A Minibinder for Protein-L-Isoaspartate O-Methyltransferase

The starting design was a 66-residue minibinder modelled against an exposed strand of protein-L-isoaspartate O-methyltransferase from Chromobacterium violaceum. Every structure and change in binding described here was predicted by computation, and none was measured.

Target sequence: MAAPLTPNAQAYGMLSERTRRRMSDRLRQHGISDERVLSAMHEVPRHLFVDQALATRAYDDVSLPIGHGQTISQPLTVARMTELLIQGRQPGKILEVGTGCGYQTAVLLKTGAEVYSIERLGAILDQARRNLRAAKLVHARLVHGDGNAGLPEAAPFDGIIITAAARAVPAPLVDQLAEGGRMVLPLGDAEQHLWLLEKTAQGLQKTRLDPVKFVPLLGGRG

Starting binder sequence: VRLSPIEAGGRLYPVVEFDARTSNLERRKRRARELAREFARQGTQAGQRRWVARNPERLEAWLRSD

Folding the sequences together gives this model.
């Protein structure tokens, strides 16, 4: 029986490069145009952020389970949210709410952002630390905490990205967003859309984007 | 398009909603910033809330204007 999930290093290396290039090409075809985002998506070893049994599917444009009722988002979703957050400007200081497996965290780091990331579930955060260490992307500040509260001691943030569906924009996060900053988050319950928030000197502008499907944003710490 | 204030950090923020497919989105965003300045000039939070509620059709027309 062949070992179809773990080819020898040379064959896997060739498939991995071709597979990453195909992913990057697909992202561009679907409208991702920021070269920093495309480069980050190409460089981050997405297969290290999923169970080894799922590694051969890691670069397909699908979400995959990561345990504890959580998922790693589709590559297109990750790239789109990252681009919305940083397009036309330097990435700056970014707060991520919902570390998950650490993949979005890794992509943000590769764009040059200063990253702070909050995860409510200790077991998931521990896995994210291991994944990021394996990917040699260890510069993010990871926090076990309630994402709805943000991280006031490090505020303000030039960008805030929330990777779980909220029913409303969390008010503390509006306060922690810098003037001129952006927040990207899914809003909704049964029907969810991605939203871009832009903070101006005088107020907020919210723009409804595509339908999406994320796990719910829960409060507290676990 | 609507204006839905959010209270955060002791401030009342005017929030204008758009759809990404809205025609002339950047112009409407510029109009929304002008609207937010008028919102700020209403004084107290109570005044700001009354200003929003008084005539929503006027606010919508403002956002559409050239």
């Amino acid at each position: 029986m062949a070992a179809p999930l773990t080819p020898n290093a040379q064959a896997y290396g060739m498939l991995s490069e071709r597979t990453r290039r195909r992913m990057s090409d697909r992202l561009r075809q679907h409208g991702i145009s920021d070269e920093r985002v495309l480069s980050a998506m190409h460089e981050v070893p997405r297969h290290l952020f999923v169970d080894q049994a799922l590694a051969t599917r890691a670069y397909d444009d699908v979400s995959l389970p990561i345990g504890h009722g959580q998922t790693i988002s589709q590559p297109l979703t990750v790239a789109r949210m990252t681009e919305l957050l940083i397009q036309g400007r330097q990435p700056g200081k970014i707060l991520e709410v919902g570390t998950g497996c650490g993949y979005q965290t890794a992509v943000l780091l590769k764009t040059g952002a200063e990253v702070y990331s909050i995860e409510r579930l200790g077991a998931i955060l521990d896995q994210a630390r291991r994944n990021l260490r394996a990917a040699k992307l260890v510069h993010a500040r990871l926090v076990h905490g309630d994402g709805n509260a943000g991280l006031p001691e490090a505020a303000p943030f030039d960008g805030i990205i929330i990777t779980a569906a909220a029913r409303a924009v969390p008010a503390p996060l509006v306060d922690q967003l810098a003037e001129g900053g952006r927040m990207v988050l899914p809003l909704g319950d049964a029907e969810q859309h991605l939203w871009l928030l832009e903070k101006t000197a005088q107020g907020l502008q919210k723009t409804r984007l595509d339908p999406v499907k994320f796990v719910p944003l829960l409060g507290g710490r676990g | 398009v609507r204006l839905s204030p959010i209270e955060a950090g002791g401030r009342l923020y005017p929030v204008v909603e758009f759809d990404a497919r809205t025609s002339n989105l950047e112009r409407r965003k510029r109009r929304a910033r002008e609207l937010a300045r008028e919102f700020a000039r209403q004084g107290t939070q109570a005044g700001q809330r009354r200003w929003v509620a008084r005539n929503p059709e006027r606010l919508e027309a403002w956002l559409r204007s050239d």

The binder's second strand ran alongside the target's strand, with Pro14, Val16, Phe18 and the adjoining loop residue Ala20 forming backbone hydrogen bonds to target Leu204, Lys206 and Arg208. Binder Glu17 and Asp19 added salt bridges to target Lys206 and Arg208. On one side of this pairing, binder Ala8 and Tyr13 met a target helix at Val174. On the other, the binder's first helix lay over target Glu198, Thr200, Gln202 and Gln205. Each mutant was made from, and compared with, the best design so far, called the template.

1. Binder Glu17, which lay against target Trp195 and formed a salt bridge with target Lys206, was mutated to Tyr. The mutation was predicted to weaken binding and was not kept. The tyrosine still touched both residues, but the salt bridge was gone, as was a hydrogen bond from binder Tyr13 to target Lys199. An aromatic ring apparently could not make up for a negative charge beside the lysine.

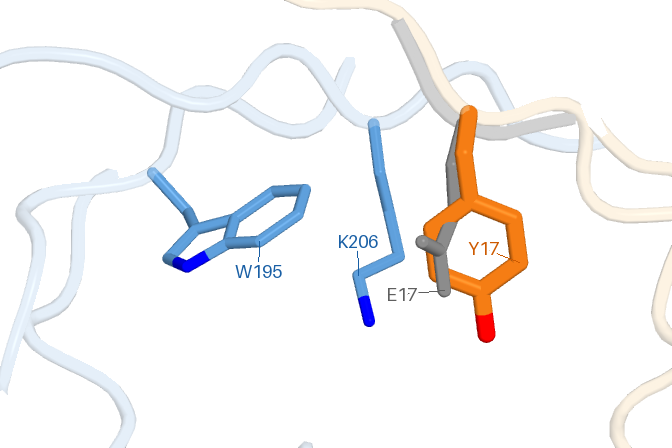
Binder Glu17 to Tyr, with the old side chain in gray, the new one in orange, and target Trp195 and Lys206 in blue. Throughout, dashed lines are the polar contacts of just the one model drawn; a bond that most other predictions lack is treated as absent in the text.

2. Two binder mutations were combined, Val15 to Tyr and Asp19 to Tyr. The valine had rested on target Leu204 and Lys206, and the aspartate had paired with target Arg208. Together they were predicted to weaken binding greatly, and the template stood. The mutant could not be placed on the target with confidence. Crowding at position 15 and a lost charge pair at 19 were both plausible causes, which this mutant could not separate.

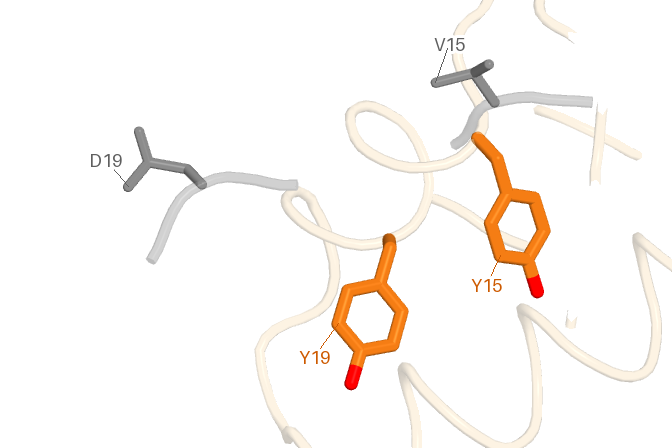
Binder Val15 to Tyr and Asp19 to Tyr, with the old binder laid onto the new pose and no target residue near enough to draw.

3. In the binder's first helix, Arg33, which touched target Thr200, was changed to Gln. Predicted binding stayed about the same, so the template kept its arginine. The glutamine lay against target Gln202 instead, and binder Glu17 lost its contact with target Trp195. Position 33 seemed to need neither a positive charge nor that particular partner.

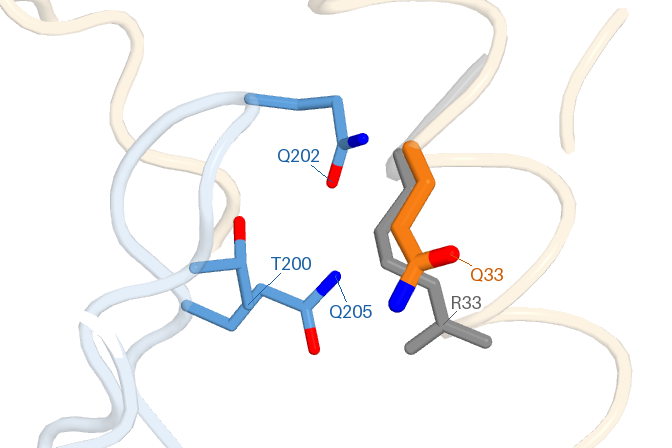
Binder Arg33 to Gln, with target Thr200, Gln202 and Gln205.

4. The binder mutation Val15 to Tyr was made alone, replacing the side chain that sat on target Leu204 and Lys206. A large weakening of binding was predicted, and the mutant was discarded. No reliable bound arrangement emerged, so this mutation sufficed to disrupt the modelled complex even with Asp19 intact. The site probably suited a compact, strand-favoring side chain and could not accommodate a large ring.

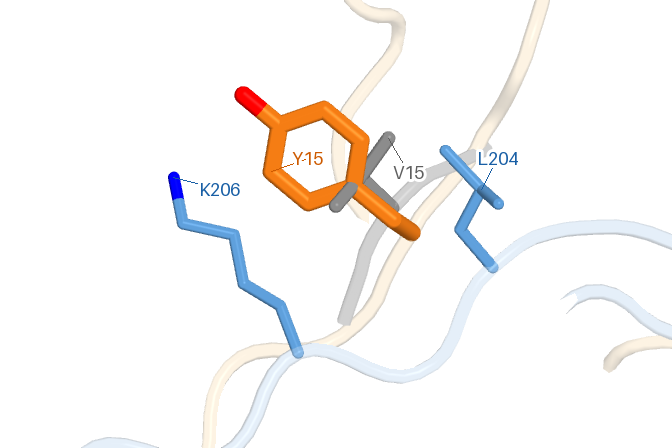
Binder Val15 to Tyr, with target Leu204 and Lys206.

5. Binder Val16, whose backbone was hydrogen-bonded to target Leu204 and Lys206, became Glu. This was predicted to weaken binding severely, and valine was retained. The mutant's position on the target was uncertain. Although glutamate has the same backbone groups, it favors strands less than valine does and is costly to bury, so it may have unsettled the strand that presented those groups.

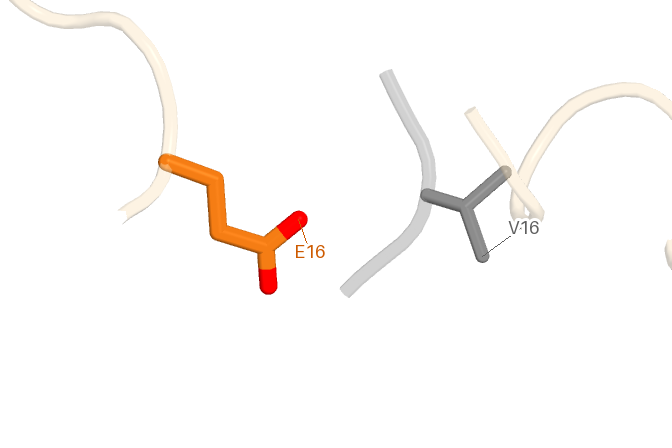
Binder Val16 to Glu, with the old binder superimposed on the new pose and no target residue within drawing range.

6. Binder Pro14, which touched target Gly203 and shared a backbone hydrogen bond with target Leu204, was mutated to Leu. The mutation was predicted to strengthen binding, and this mutant became the template. Leu14 gave up the Gly203 contact but kept the bond to Leu204 and added a backbone bond to target Gln202. Proline lacks an amide hydrogen, so replacing it probably let the strand pairing extend. Elsewhere, binder Arg11 gained a hydrogen bond to the backbone of target Ala201, binder Ala32 met target Gln205, and binder Tyr13 exchanged target Val174 for Gln202.

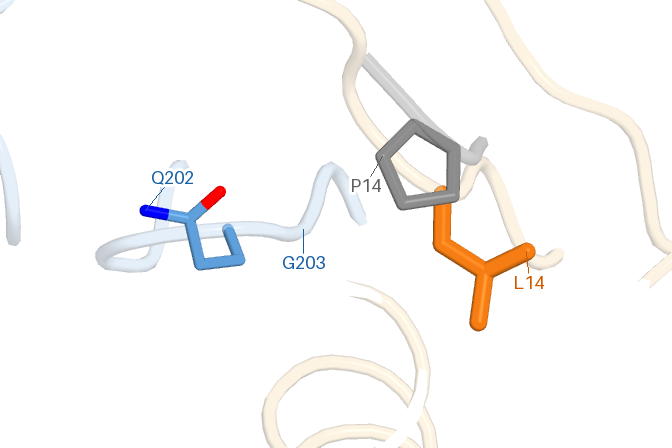
Binder Pro14 to Leu, with target Gln202 and Gly203.

7. Leu25, in the binder's first helix, only grazed target Thr207 and was changed to Asn. Binding was predicted to weaken sharply, and the template was left as it was. The mutant had no dependable placement, which so marginal a contact did not explain. The leucine may have supported the binder's own fold, a role poorly suited to a polar residue with little preference for helices.

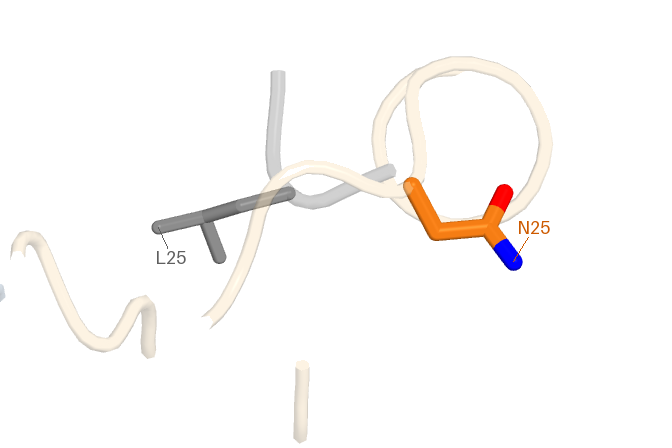
Binder Leu25 to Asn, with the old binder laid onto the new pose and no target residue close enough to show.

8. The next mutant carried binder Ala20 to Glu and Ala36 to Asn. Ala20 had bonded to the backbone of target Arg208 and touched Leu209, while Ala36 had brushed target Gln202 and Gly203. The pair was predicted to weaken binding, and neither was carried forward. Glu20 kept the alanine's contacts and gained a salt bridge to target Arg80, but also came close to the negative charge of target Asp210. Asn36 formed a hydrogen bond to target Thr200 and touched Gly203. Charge repulsion, or the cost of asparagine in a helix, may have outweighed these gains, though neither mutation was tested alone.

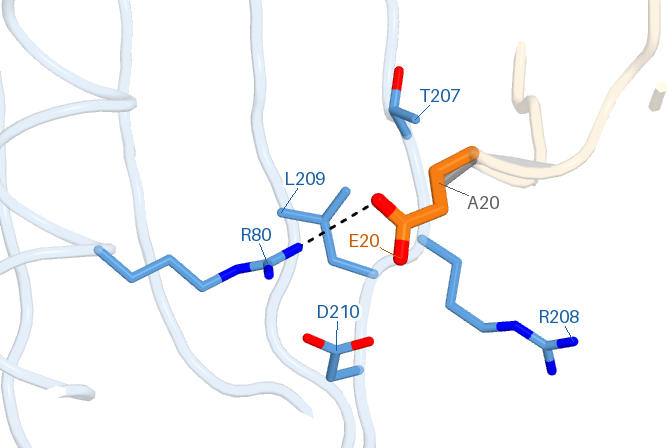
Binder Ala20 to Glu, with target Arg80, Thr207, Arg208, Leu209 and Asp210.

9. Ile6, in the binder's first strand, had no consistent contact with the target and was mutated to Leu. The change was predicted to strengthen binding, and it joined Leu14 in the template. Leu6 reached target Val174, while binder Tyr13 lost its contact with target Gln202. Moving the side chain's branch point outward probably let it cover the hydrophobic spot that Tyr13 had earlier left.

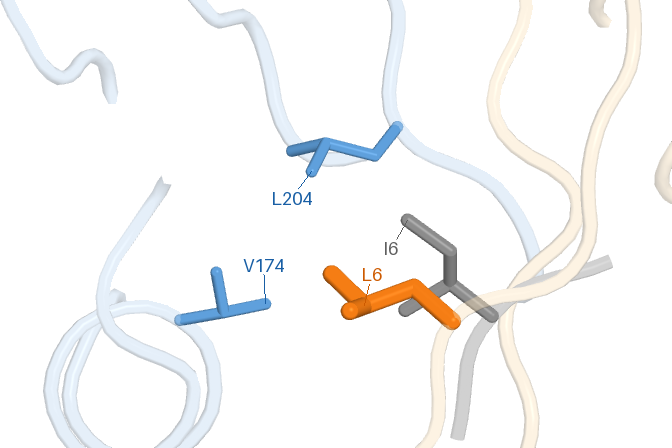
Binder Ile6 to Leu, with target Val174 and Leu204.

10. Binder Glu26, a first-helix residue with no regular partner on the target, was replaced by Ala. No appreciable change in binding was predicted, and the mutation was not adopted. The alanine likewise made no lasting contact, although binder Lys29 gained a hydrogen bond to target Thr207. The glutamate appeared to contribute little to the interface.

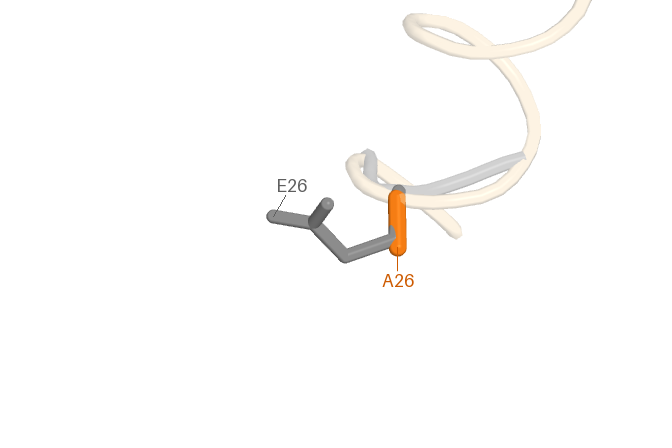
Binder Glu26 to Ala, with no target residue near enough to draw.

11. Ser23, in a binder loop that it occupied without steadily touching the target, became Pro. This left predicted binding much as it was, and the template kept serine. The proline also stayed off the interface, while target Gln202 regained contact with binder Tyr13 and lost it with binder Ala36. The loop seemed to tolerate a more rigid residue without profiting from it.

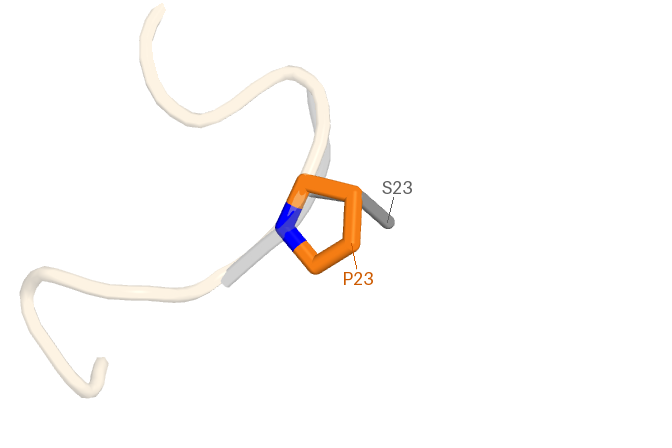
Binder Ser23 to Pro, with no target residue within drawing range.

12. Binder Lys29 was mutated to Ser. From the first helix, the lysine had formed a salt bridge with target Glu198, lain against target Gln205 and made a backbone hydrogen bond with that residue. The mutation was predicted to weaken binding greatly and was dropped. No trustworthy bound structure was obtained. Serine, short and uncharged, presumably could not tie the helix to the target as lysine had.

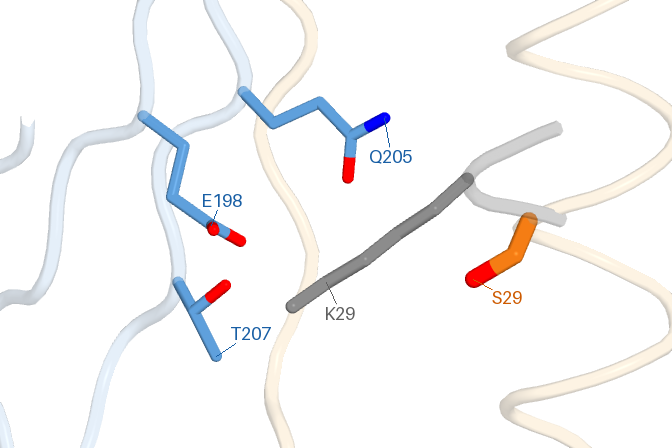
Binder Lys29 to Ser, with target Glu198, Gln205 and Thr207.

13. Binder Val16 to Glu was combined with Phe18 to Glu. The two old residues had made backbone bonds spanning target Leu204, Lys206 and Arg208, and the phenylalanine had also covered target Gln205 and Thr207. Far weaker binding was predicted, so both old residues stayed. The mutant could not be positioned reliably, perhaps because two charges now occupied one hydrophobic face of the strand. Since Val16 to Glu alone had been very damaging in an earlier template, the effect at position 18 remained unknown.

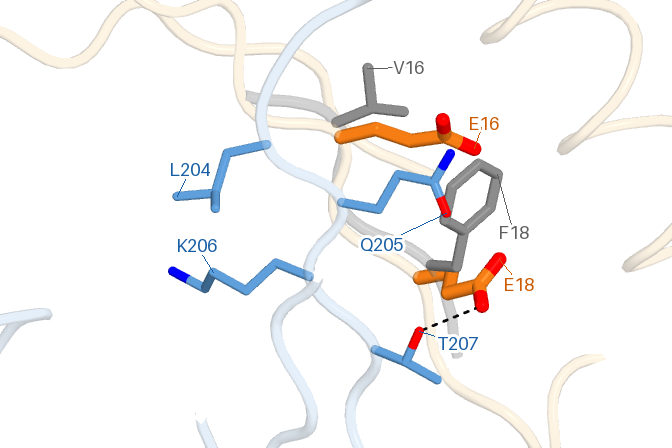
Binder Val16 to Glu and Phe18 to Glu, with target Leu204, Gln205, Lys206 and Thr207.

14. Arg2 to Lys, in the binder's first strand, was paired with Pro56 to Arg, in its second helix. Neither old residue had a persistent target contact. Together the mutations were predicted to strengthen binding, and both entered the template. The new residues also lay outside the interface, and the only gain was renewed contact between binder Tyr13 and target Gln202, so the contacts offered little explanation. Removing a proline may have steadied the helix, but neither mutation could be credited separately.

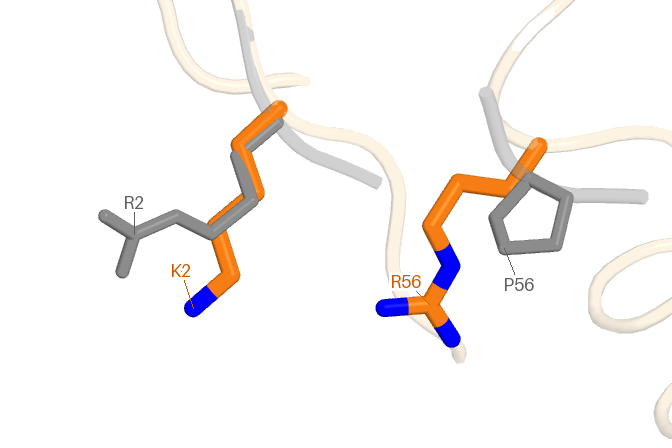
Binder Arg2 to Lys and Pro56 to Arg, with no target residue close enough to show.

The best design overall carried Arg2 to Lys, Ile6 to Leu, Pro14 to Leu and Pro56 to Arg. It was predicted to bind far more strongly than the starting design, and its interface was modelled with confidence. The extended strand pairing persisted, although the contact between binder Leu6 and target Val174 was not a steady feature of the final model.

Final binder sequence: VKLSPLEAGGRLYLVVEFDARTSNLERRKRRARELAREFARQGTQAGQRRWVARNRERLEAWLRSD

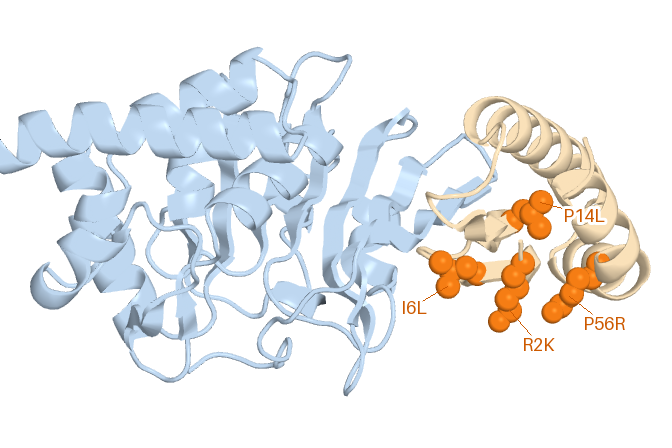
The whole final complex, with the target in pale blue, the binder in pale orange and the side chains that differ from the start as orange spheres.

For this target, the predictions favored a binder strand paired with the target backbone from Gln202 to Arg208, through binder positions 14, 16, 18 and 20. Along that strand they preferred leucine to proline at 14, probably for its free amide, compact valines at 15 and 16, and an acidic residue at 17 facing target Lys206. Binder Phe18, Asp19 and Ala20 also carried the interface, though none was varied alone. Beyond the strand, the predictions favored a long, positive side chain at 29 beside target Glu198, and leucines at 6 and 25. They disfavored a bulky ring at 15, a negative charge at 16, loss of the charge at 17, and small polar residues at 25 or 29. Additional polar contacts at 20 and 36 did not improve predicted binding when tried together, which suggested caution in placing an acid near target Asp210.